User: The target is a terminase from a viral metagenome, possibly just one domain: MQKIEERFLTLLRSNRLHAFYAAHRILDDIGTSVLYIAARELVSRARYLYITDTLEKAECANQMASQIVAVLDSRNQDVSELNADITKNLQMF
The starting binder is a nanobody: QVQLQESGGGLVQPGGSLRLSCAASGSTDNMKLMGWYRQPPGKQREWVATILKDGDTFYADSVKGRFAISRDNAKNTVYLQMNDLKPEDTAVYYCNAKRKRRHSWGQGTQVTVSS

In silico complex, binder last:
């Protein structure tokens, strides 16, 4: 894994808004497979945070997943399952 | 304000079963979810299981296949059926309910799994 991808995943782990802004700025440098795995993890994390923590943190994780999906979509990746799960989270909220 | 009362804890041998109950009272109209957490001796409290208002259930990996959460809406009561109990399931079990922004907690009930 490249150093920039390690930094990207570290930023995502914090679940903080300004770290997500920093992660967003480097999305174009991140490999497609890493982006997909990260979006999948954030969708699952959003559900977990909704159950165990605050709505605000859950929404933050779900919104970051949506931003990653936009990049995956621009790369012609099949994002239909990710979008469905993001939408299911919003309906739960 | 929601008040939660747990019951059903006790001492059981490994491989045994227990059923925990949690009765909710007070302002129960807008509860989004109810669930169970546990605090093993000397450890941080950990999530166990949750049931959503729509009936969907979720479990921690450590209890999947052994524990089942269910709800009786008429009684505003949530149950945790615990089967195939192991010594590592020993903990104080806490009922949890969540309204829009606020979690409510019960007082806890002790479960001890020992030979």
């Amino acid at each position: 894994m490249q150093k920039i991808e390690e930094r990207f995943l570290t930023l995502l782990r914090s679940n903080r808004l300004h770290a997500f802004y920093a992660a967003h700025r480097i999305l174009d440098d991140i490999g497609t497979s890493v982006l997909y795995i990260a979006a999948r993890e954030l969708v699952s994390r959003a559900r977990y945070l909704y159950i165990t923590d605050t709505l605000e943190k859950a929404e933050c994780a779900n919104q970051m997943a949506s931003q990653i999906v936009a990049v995956l979509d621009s790369r012609n990746q099949d994002v239909s399952e990710l979008n469905a799960d993001i939408t299911k989270n919003l309906q739960m909220f | 304000q929601v008040q939660l009362q747990e019951s059903g804890g006790g001492l059981v041998q490994p491989g045994g079963s227990l059923r925990l109950s949690c009765a909710a009272s007070g302002s129960t109209d807008n509860m989004k979810l109810m669930g169970w957490y546990r605090q093993p001796p000397g450890k941080q409290r950990e999530w166990v299981a949750t049931i959503l208002k729509d009936g969907d259930t979720f479990y921690a990996d450590s209890v999947k296949g052994r524990f089942a959460i269910s709800r009786d809406n008429a009684k505003n009561t949530v149950y945790l059926q615990m089967n195939d109990l192991k010594p590592e399931d020993t903990a104080v079990y806490y009922c949890n309910a969540k309204r829009k922004r606020r979690h409510s907690w019960g007082q806890g009930t002790q479960v001890t799994v020992s030979s």
Where do they meet?

Expert: Mainly at target residues 47 to 59, two helical stretches joined by a loop at Asp53 and Thr54. Numbering is sequential along each chain, not by an antibody scheme. All structures and outcomes here are computed, and none is confirmed by experiment.

User: Binder Asn30, in CDR1, has no steady target contact. Does serine in its place push predicted affinity up or down?

Expert: Down. The variant has no reliable pose, which the contacts don't explain.

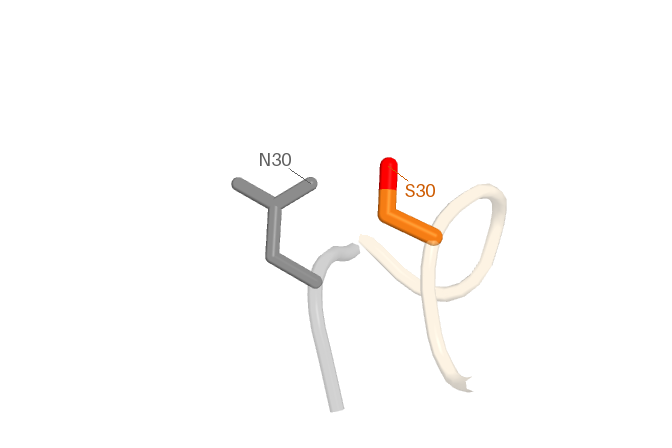
Serine in place of Asn30, with old side chains gray, new ones orange and target residues blue, though none is near enough to draw here. The close-ups each come from a single predicted structure, whose polar contacts are dashed; the text follows the consensus of the predictions, so the two can differ.

User: Leu33, in CDR1, rests on target Ile51. Does lysine in its place damage predicted binding?

Expert: It doesn't; binding holds about steady. The pose shifts, and Lys33 lies against target Tyr50, hydrogen-bonding to the backbone there and at Asp53. New bonds seem to offset lost packing. The starting design stays.

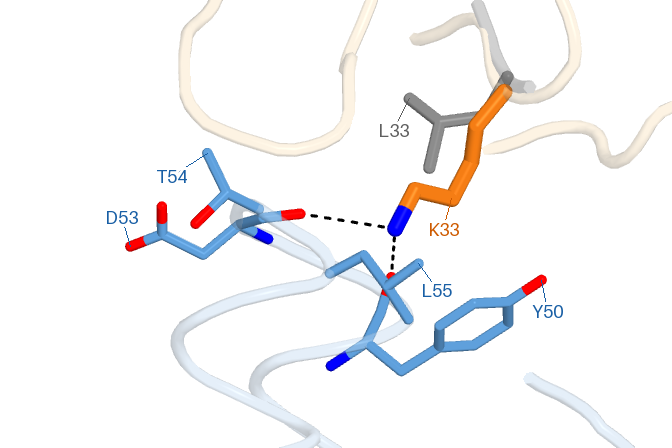
Lysine in place of Leu33, near target Tyr50 and Asp53.

User: Next come serine in place of Leu33, tryptophan in place of Phe58 and histidine in place of Lys98. Phe58, in CDR2, sits against target Arg47 and Ile51; Lys98, in CDR3, bonds to target Tyr50's backbone. Is the modelled association less stable?

Expert: Yes, far less, with no dependable pose. Three contacting side chains change together, so none can be singled out.

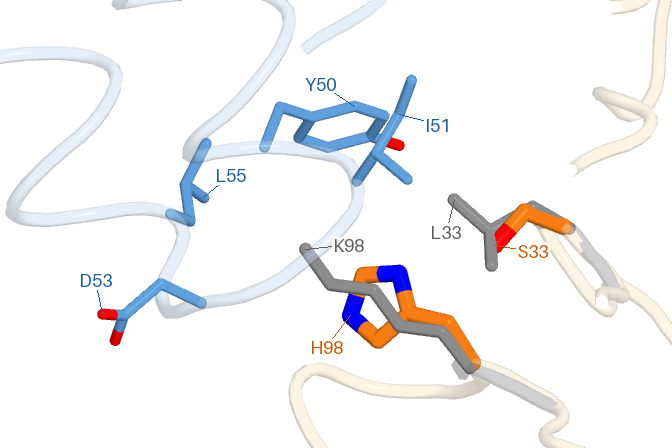
Histidine in place of Lys98 and serine in place of Leu33, near target Tyr50 and Ile51.

User: Take tyrosine in place of Asp56, a CDR2 residue grazing target Lys88, and leucine in place of both Phe58 and Lys98. Is predicted affinity lost or gained?

Expert: Much is lost, and the pose is uncertain. Leucine's side chain cannot hydrogen-bond as Lys98 does, which may contribute.

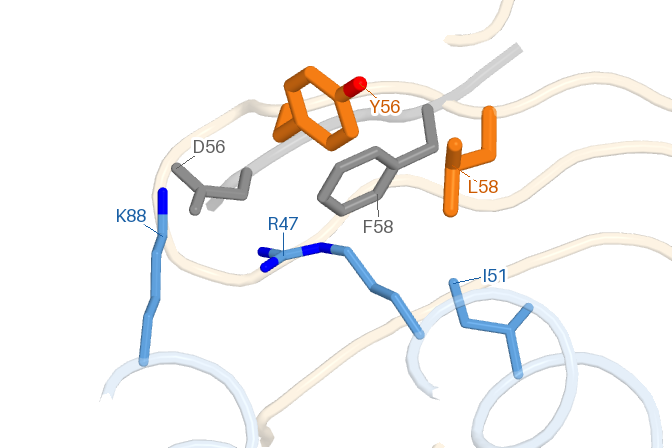
Leucine in place of Phe58 and tyrosine in place of Asp56, near target Arg47, Ile51 and Lys88.

User: What about tyrosine in place of Asp56, alanine in place of Phe58, and lysine in place of Arg101, the CDR3 residue salt-bridged to target Glu56? Is predicted binding tighter?

Expert: No, far weaker, with no settled pose. Alanine may be too small to cover target Ile51, though it isn't tried alone.

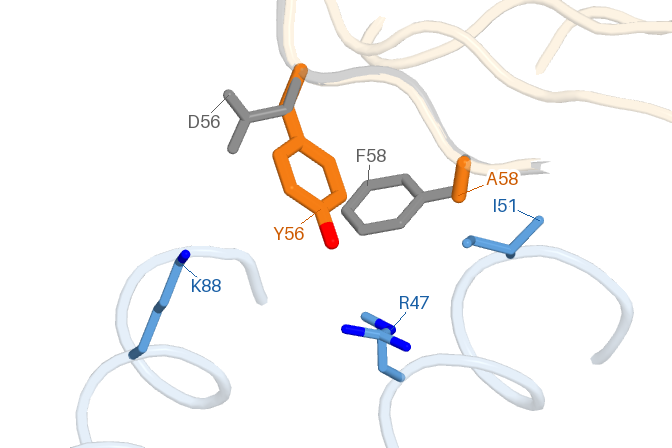
Tyrosine in place of Asp56 and alanine in place of Phe58, near target Arg47, Ile51 and Lys88.

User: Consider leucine in place of Thr57, which lacks steady contact, and tyrosine in place of both Phe58 and Arg101. Is the binder predicted to be less effective?

Expert: No, more effective; this becomes the best design so far. Tyr58 keeps the packing on target Arg47 and Ile51, Tyr101 trades the salt bridge for packing on target Leu55, and Leu57 makes no steady contact. Covering hydrophobic surface plausibly helps, but the substitutions share the credit.

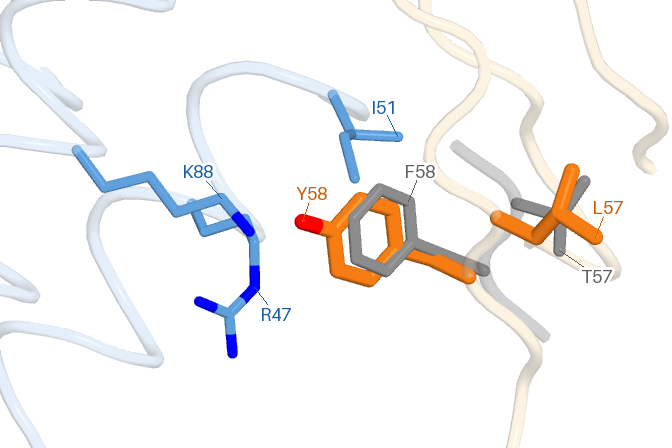
Tyrosine in place of Phe58 and leucine in place of Thr57, near target Arg47 and Ile51.

User: In that design, Lys32 brushes target Tyr50, Lys98 bonds to the backbone of target Tyr50 and Asp53, and Lys100 leans on target Leu55. With aspartate in place of Lys32, glutamine in place of Lys98 and glycine in place of Lys100, does predicted affinity go up or down?

Expert: Sharply down, with no trustworthy pose. Possibly nothing takes over Lys98's backbone bonds.

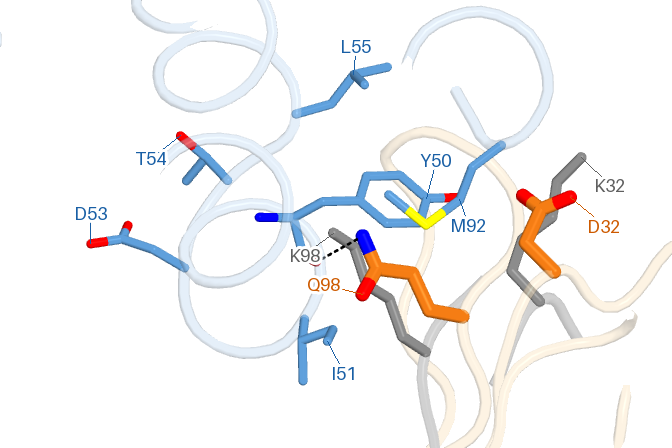
Glutamine in place of Lys98 and aspartate in place of Lys32, near target Tyr50 and Asp53.

User: Leu33 now touches target Tyr50 and Ile51. Does lysine in its place damage predicted binding in this design?

Expert: It does, badly, leaving no reliable pose. The same substitution is neutral in the starting design, so context matters. Perhaps here it competes with Lys98 for the same backbone oxygens.

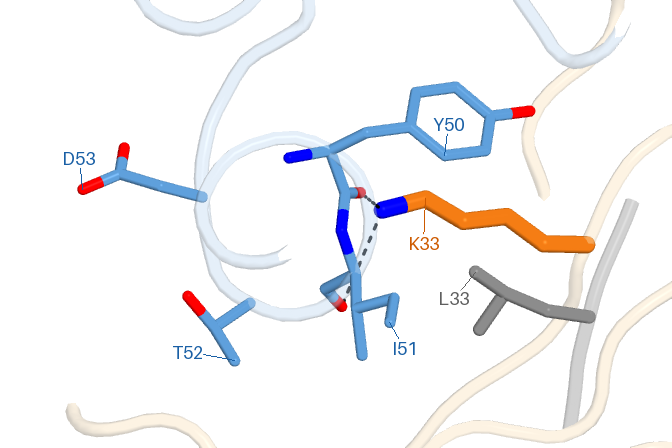
Lysine in place of Leu33, near target Tyr50, Ile51 and Asp53.

User: Leu52, in CDR2, touches target Met92, and Asp56 now salt-bridges target Lys88. Do glutamine in place of Leu52, glutamate in place of Asp56, serine in place of Tyr58 and phenylalanine in place of Tyr101 destabilize the modelled association?

Expert: Yes, greatly, and the pose is unresolved. Losing the ring at 58 is one suspect among several.

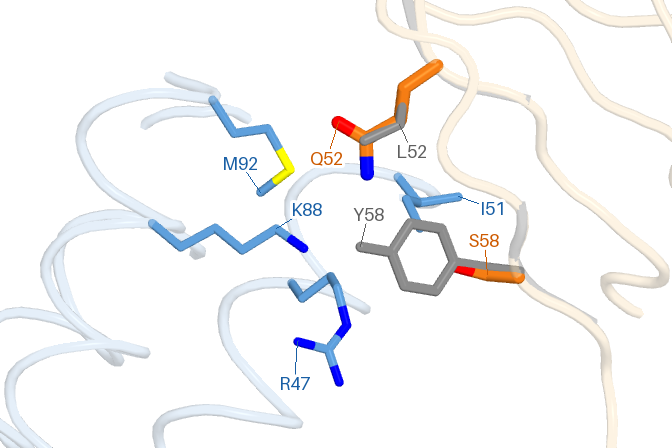
Serine in place of Tyr58 and glutamine in place of Leu52, near target Arg47, Ile51 and Met92.

User: With tyrosine in place of Asp56, asparagine in place of Lys98 and histidine in place of Tyr101, is predicted affinity lost or gained?

Expert: Lost, by a wide margin, with no clear pose. Tyrosine cannot keep the salt bridge, and asparagine may be too short to reach the target backbone.

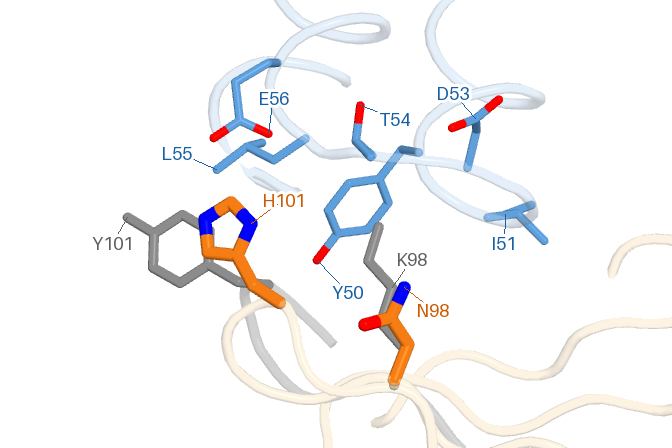
Asparagine in place of Lys98 and histidine in place of Tyr101, near target Tyr50, Asp53 and Leu55.

User: Now combine lysine in place of Leu33, glutamine in place of Lys98, glycine in place of Lys100, and lysine in place of Arg99, which has no steady contact. Is predicted binding tighter than for the best design so far?

Expert: Yes, tighter, and all four carry forward. Lys33 takes over the backbone bonds to target Tyr50 and Asp53, while Gln98 touches and hydrogen-bonds Tyr50. Gly100 only grazes target Leu55, and Lys99 stays clear. Binder Tyr37 and Thr50 gain backbone bonds to target Thr52 and Ile51, though Asp56 loses its salt bridge. One lysine at this spot may suit it better than two, but no substitution is isolated.

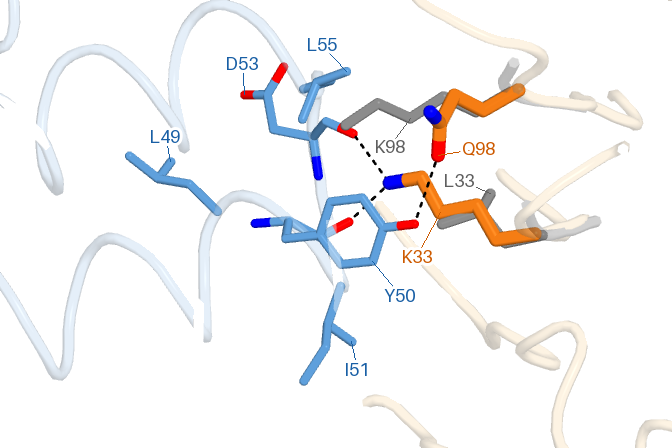
Glutamine in place of Lys98 and lysine in place of Leu33, near target Tyr50 and Asp53.

User: His103, in CDR3, now touches target Thr54 and bonds to target Leu55's backbone. Do serine in place of both Asn30 and His103, arginine in place of Gln98 and aspartate in place of Gly100 make the modelled binder less effective?

Expert: Yes, less effective. Arg98 keeps the bond to target Tyr50 and reaches Leu55, but Ser103 loses contact and Lys33 stops packing on Tyr50. Those losses may outweigh the gain.

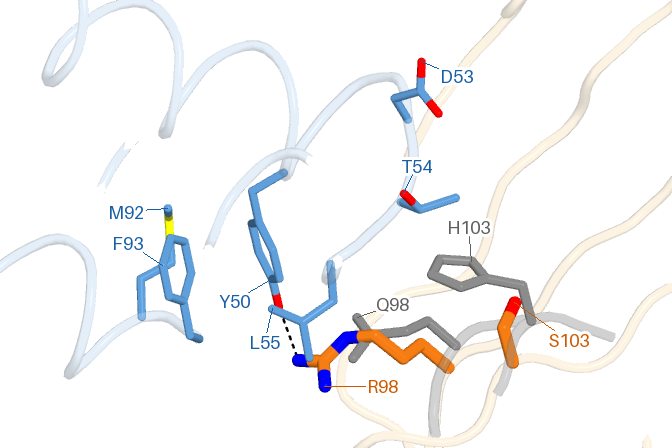
Arginine in place of Gln98 and serine in place of His103, near target Tyr50, Thr54 and Leu55.

User: Leu52 now skims target Tyr50, while Tyr101 lies on target Leu55 and Glu59 and hydrogen-bonds the latter. With isoleucine in place of Leu52, serine in place of Gly100 and phenylalanine in place of Tyr101, does predicted affinity rise or fall?

Expert: It falls. Ile52 gains packing on target Tyr50, and Ser100 adds little. Phe101 keeps its packing but has no hydroxyl for target Glu59, the likeliest cost.

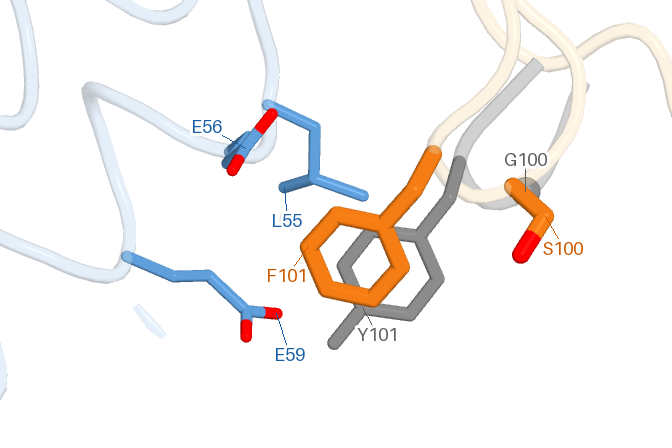
Phenylalanine in place of Tyr101 and serine in place of Gly100, near target Leu55 and Glu59.

User: Tyr58 now hydrogen-bonds target Arg47 and covers Ile51. Does aspartate in its place damage predicted binding?

Expert: It does, severely. Asp58 hardly reaches target Ile51 and forms no salt bridge with Arg47, while Gln98 and His103 lose bonds too. This lone substitution suggests the ring matters more than a complementary charge.

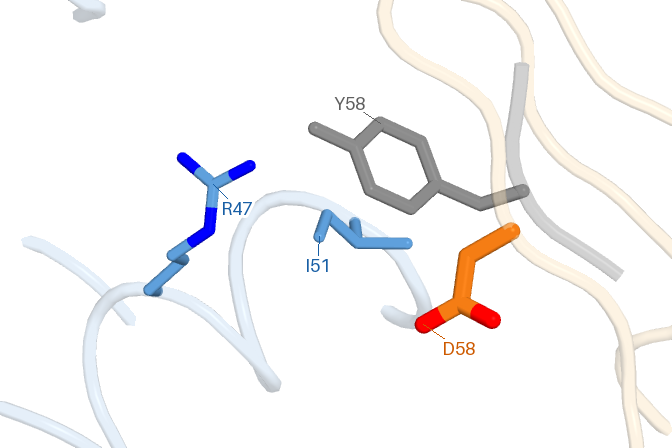
Aspartate in place of Tyr58, near target Arg47 and Ile51.

User: Lys32, in CDR1, now bonds to target Phe93's backbone. Does aspartate in its place make the modelled association less stable?

Expert: No, more stable, making this the best design so far. Asp32 merely brushes target Tyr50, Gln98 leaves that residue, and His103 loses its backbone bond, so the contacts don't explain the gain. Less positive charge beside Lys33 might help.

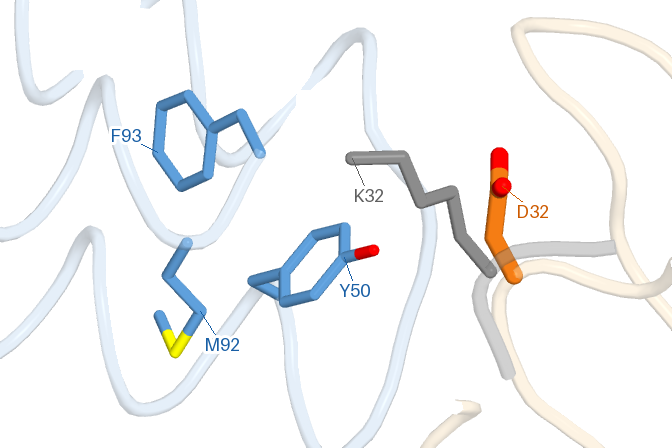
Aspartate in place of Lys32, near target Tyr50 and Phe93.

User: Gln98 now bonds to target Asp53's backbone, and Met34 has no steady contact. With leucine in place of Lys33, valine in place of Met34 and arginine in place of Gln98, is predicted affinity lost or gained?

Expert: Lost. Leu33 still touches target Tyr50, Val34 stays clear, and Arg98 bonds to the backbone of target Tyr50 and Asp53. Those bonds may be better supplied from position 33.

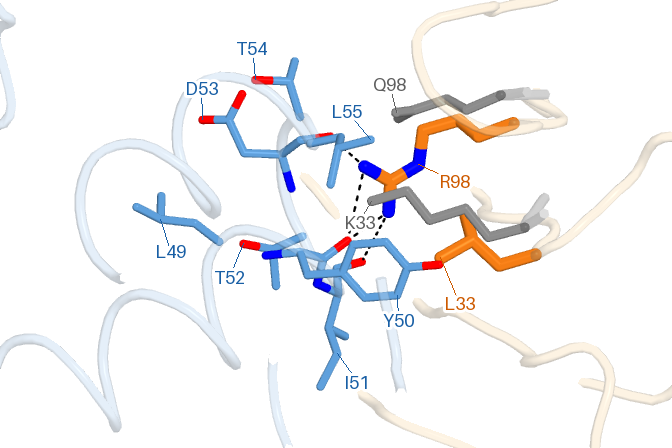
Arginine in place of Gln98 and leucine in place of Lys33, near target Tyr50 and Asp53.

User: Take lysine in place of Asp32 and methionine in place of Leu52, both barely reaching target Tyr50, plus arginine in place of Tyr58. Is predicted binding tighter?

Expert: No, far weaker, with no credible pose. This undoes a favorable substitution and puts positive charge near target Arg47; either could contribute.

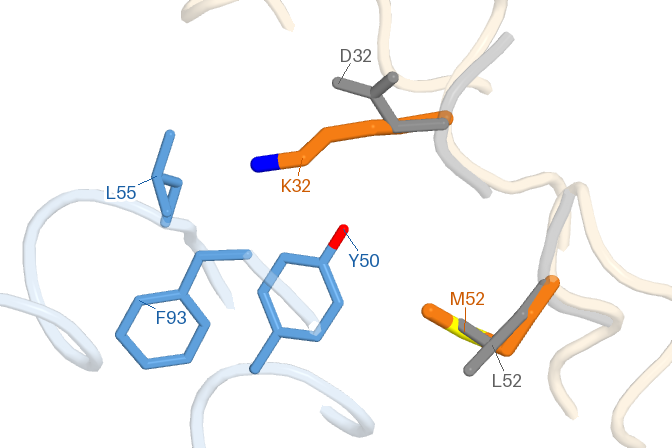
Lysine in place of Asp32 and methionine in place of Leu52, near target Tyr50 and Phe93.

User: Which design is best overall?

Expert: The one carrying Asp32, Lys33, Leu57, Tyr58, Gln98, Lys99, Gly100 and Tyr101: QVQLQESGGGLVQPGGSLRLSCAASGSTDNMDKMGWYRQPPGKQREWVATILKDGDLYYADSVKGRFAISRDNAKNTVYLQMNDLKPEDTAVYYCNAQKGYRHSWGQGTQVTVSS
It is predicted to bind far better than the starting design, with moderate confidence in the interface.

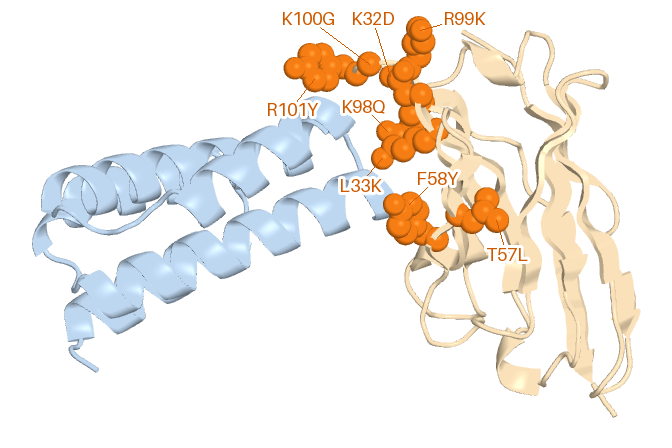
The final complex, with the target pale blue, the binder pale orange and changed side chains as orange spheres.

User: What does this target want from a binder?

Expert: The predictions favor hydrogen bonds to the backbone of target Tyr50 through Asp53, supplied by binder Lys33, Tyr37, Thr50 and Gln98, with framework Trp47 covering target Ile51 and Thr52. They favor a tyrosine on each side, offering both ring and hydroxyl: binder Tyr58 for target Ile51 and Arg47, and binder Tyr101 for target Leu55, Glu56 and Glu59. In this setting, aspartate beats lysine at binder position 32.

They disfavor aspartate at binder position 58 and, less certainly, other non-aromatic residues there, losing the hydroxyl at 101, and pairing Lys33 with Lys98. Since one substitution can fare differently between designs, each needs judging alongside its neighbors.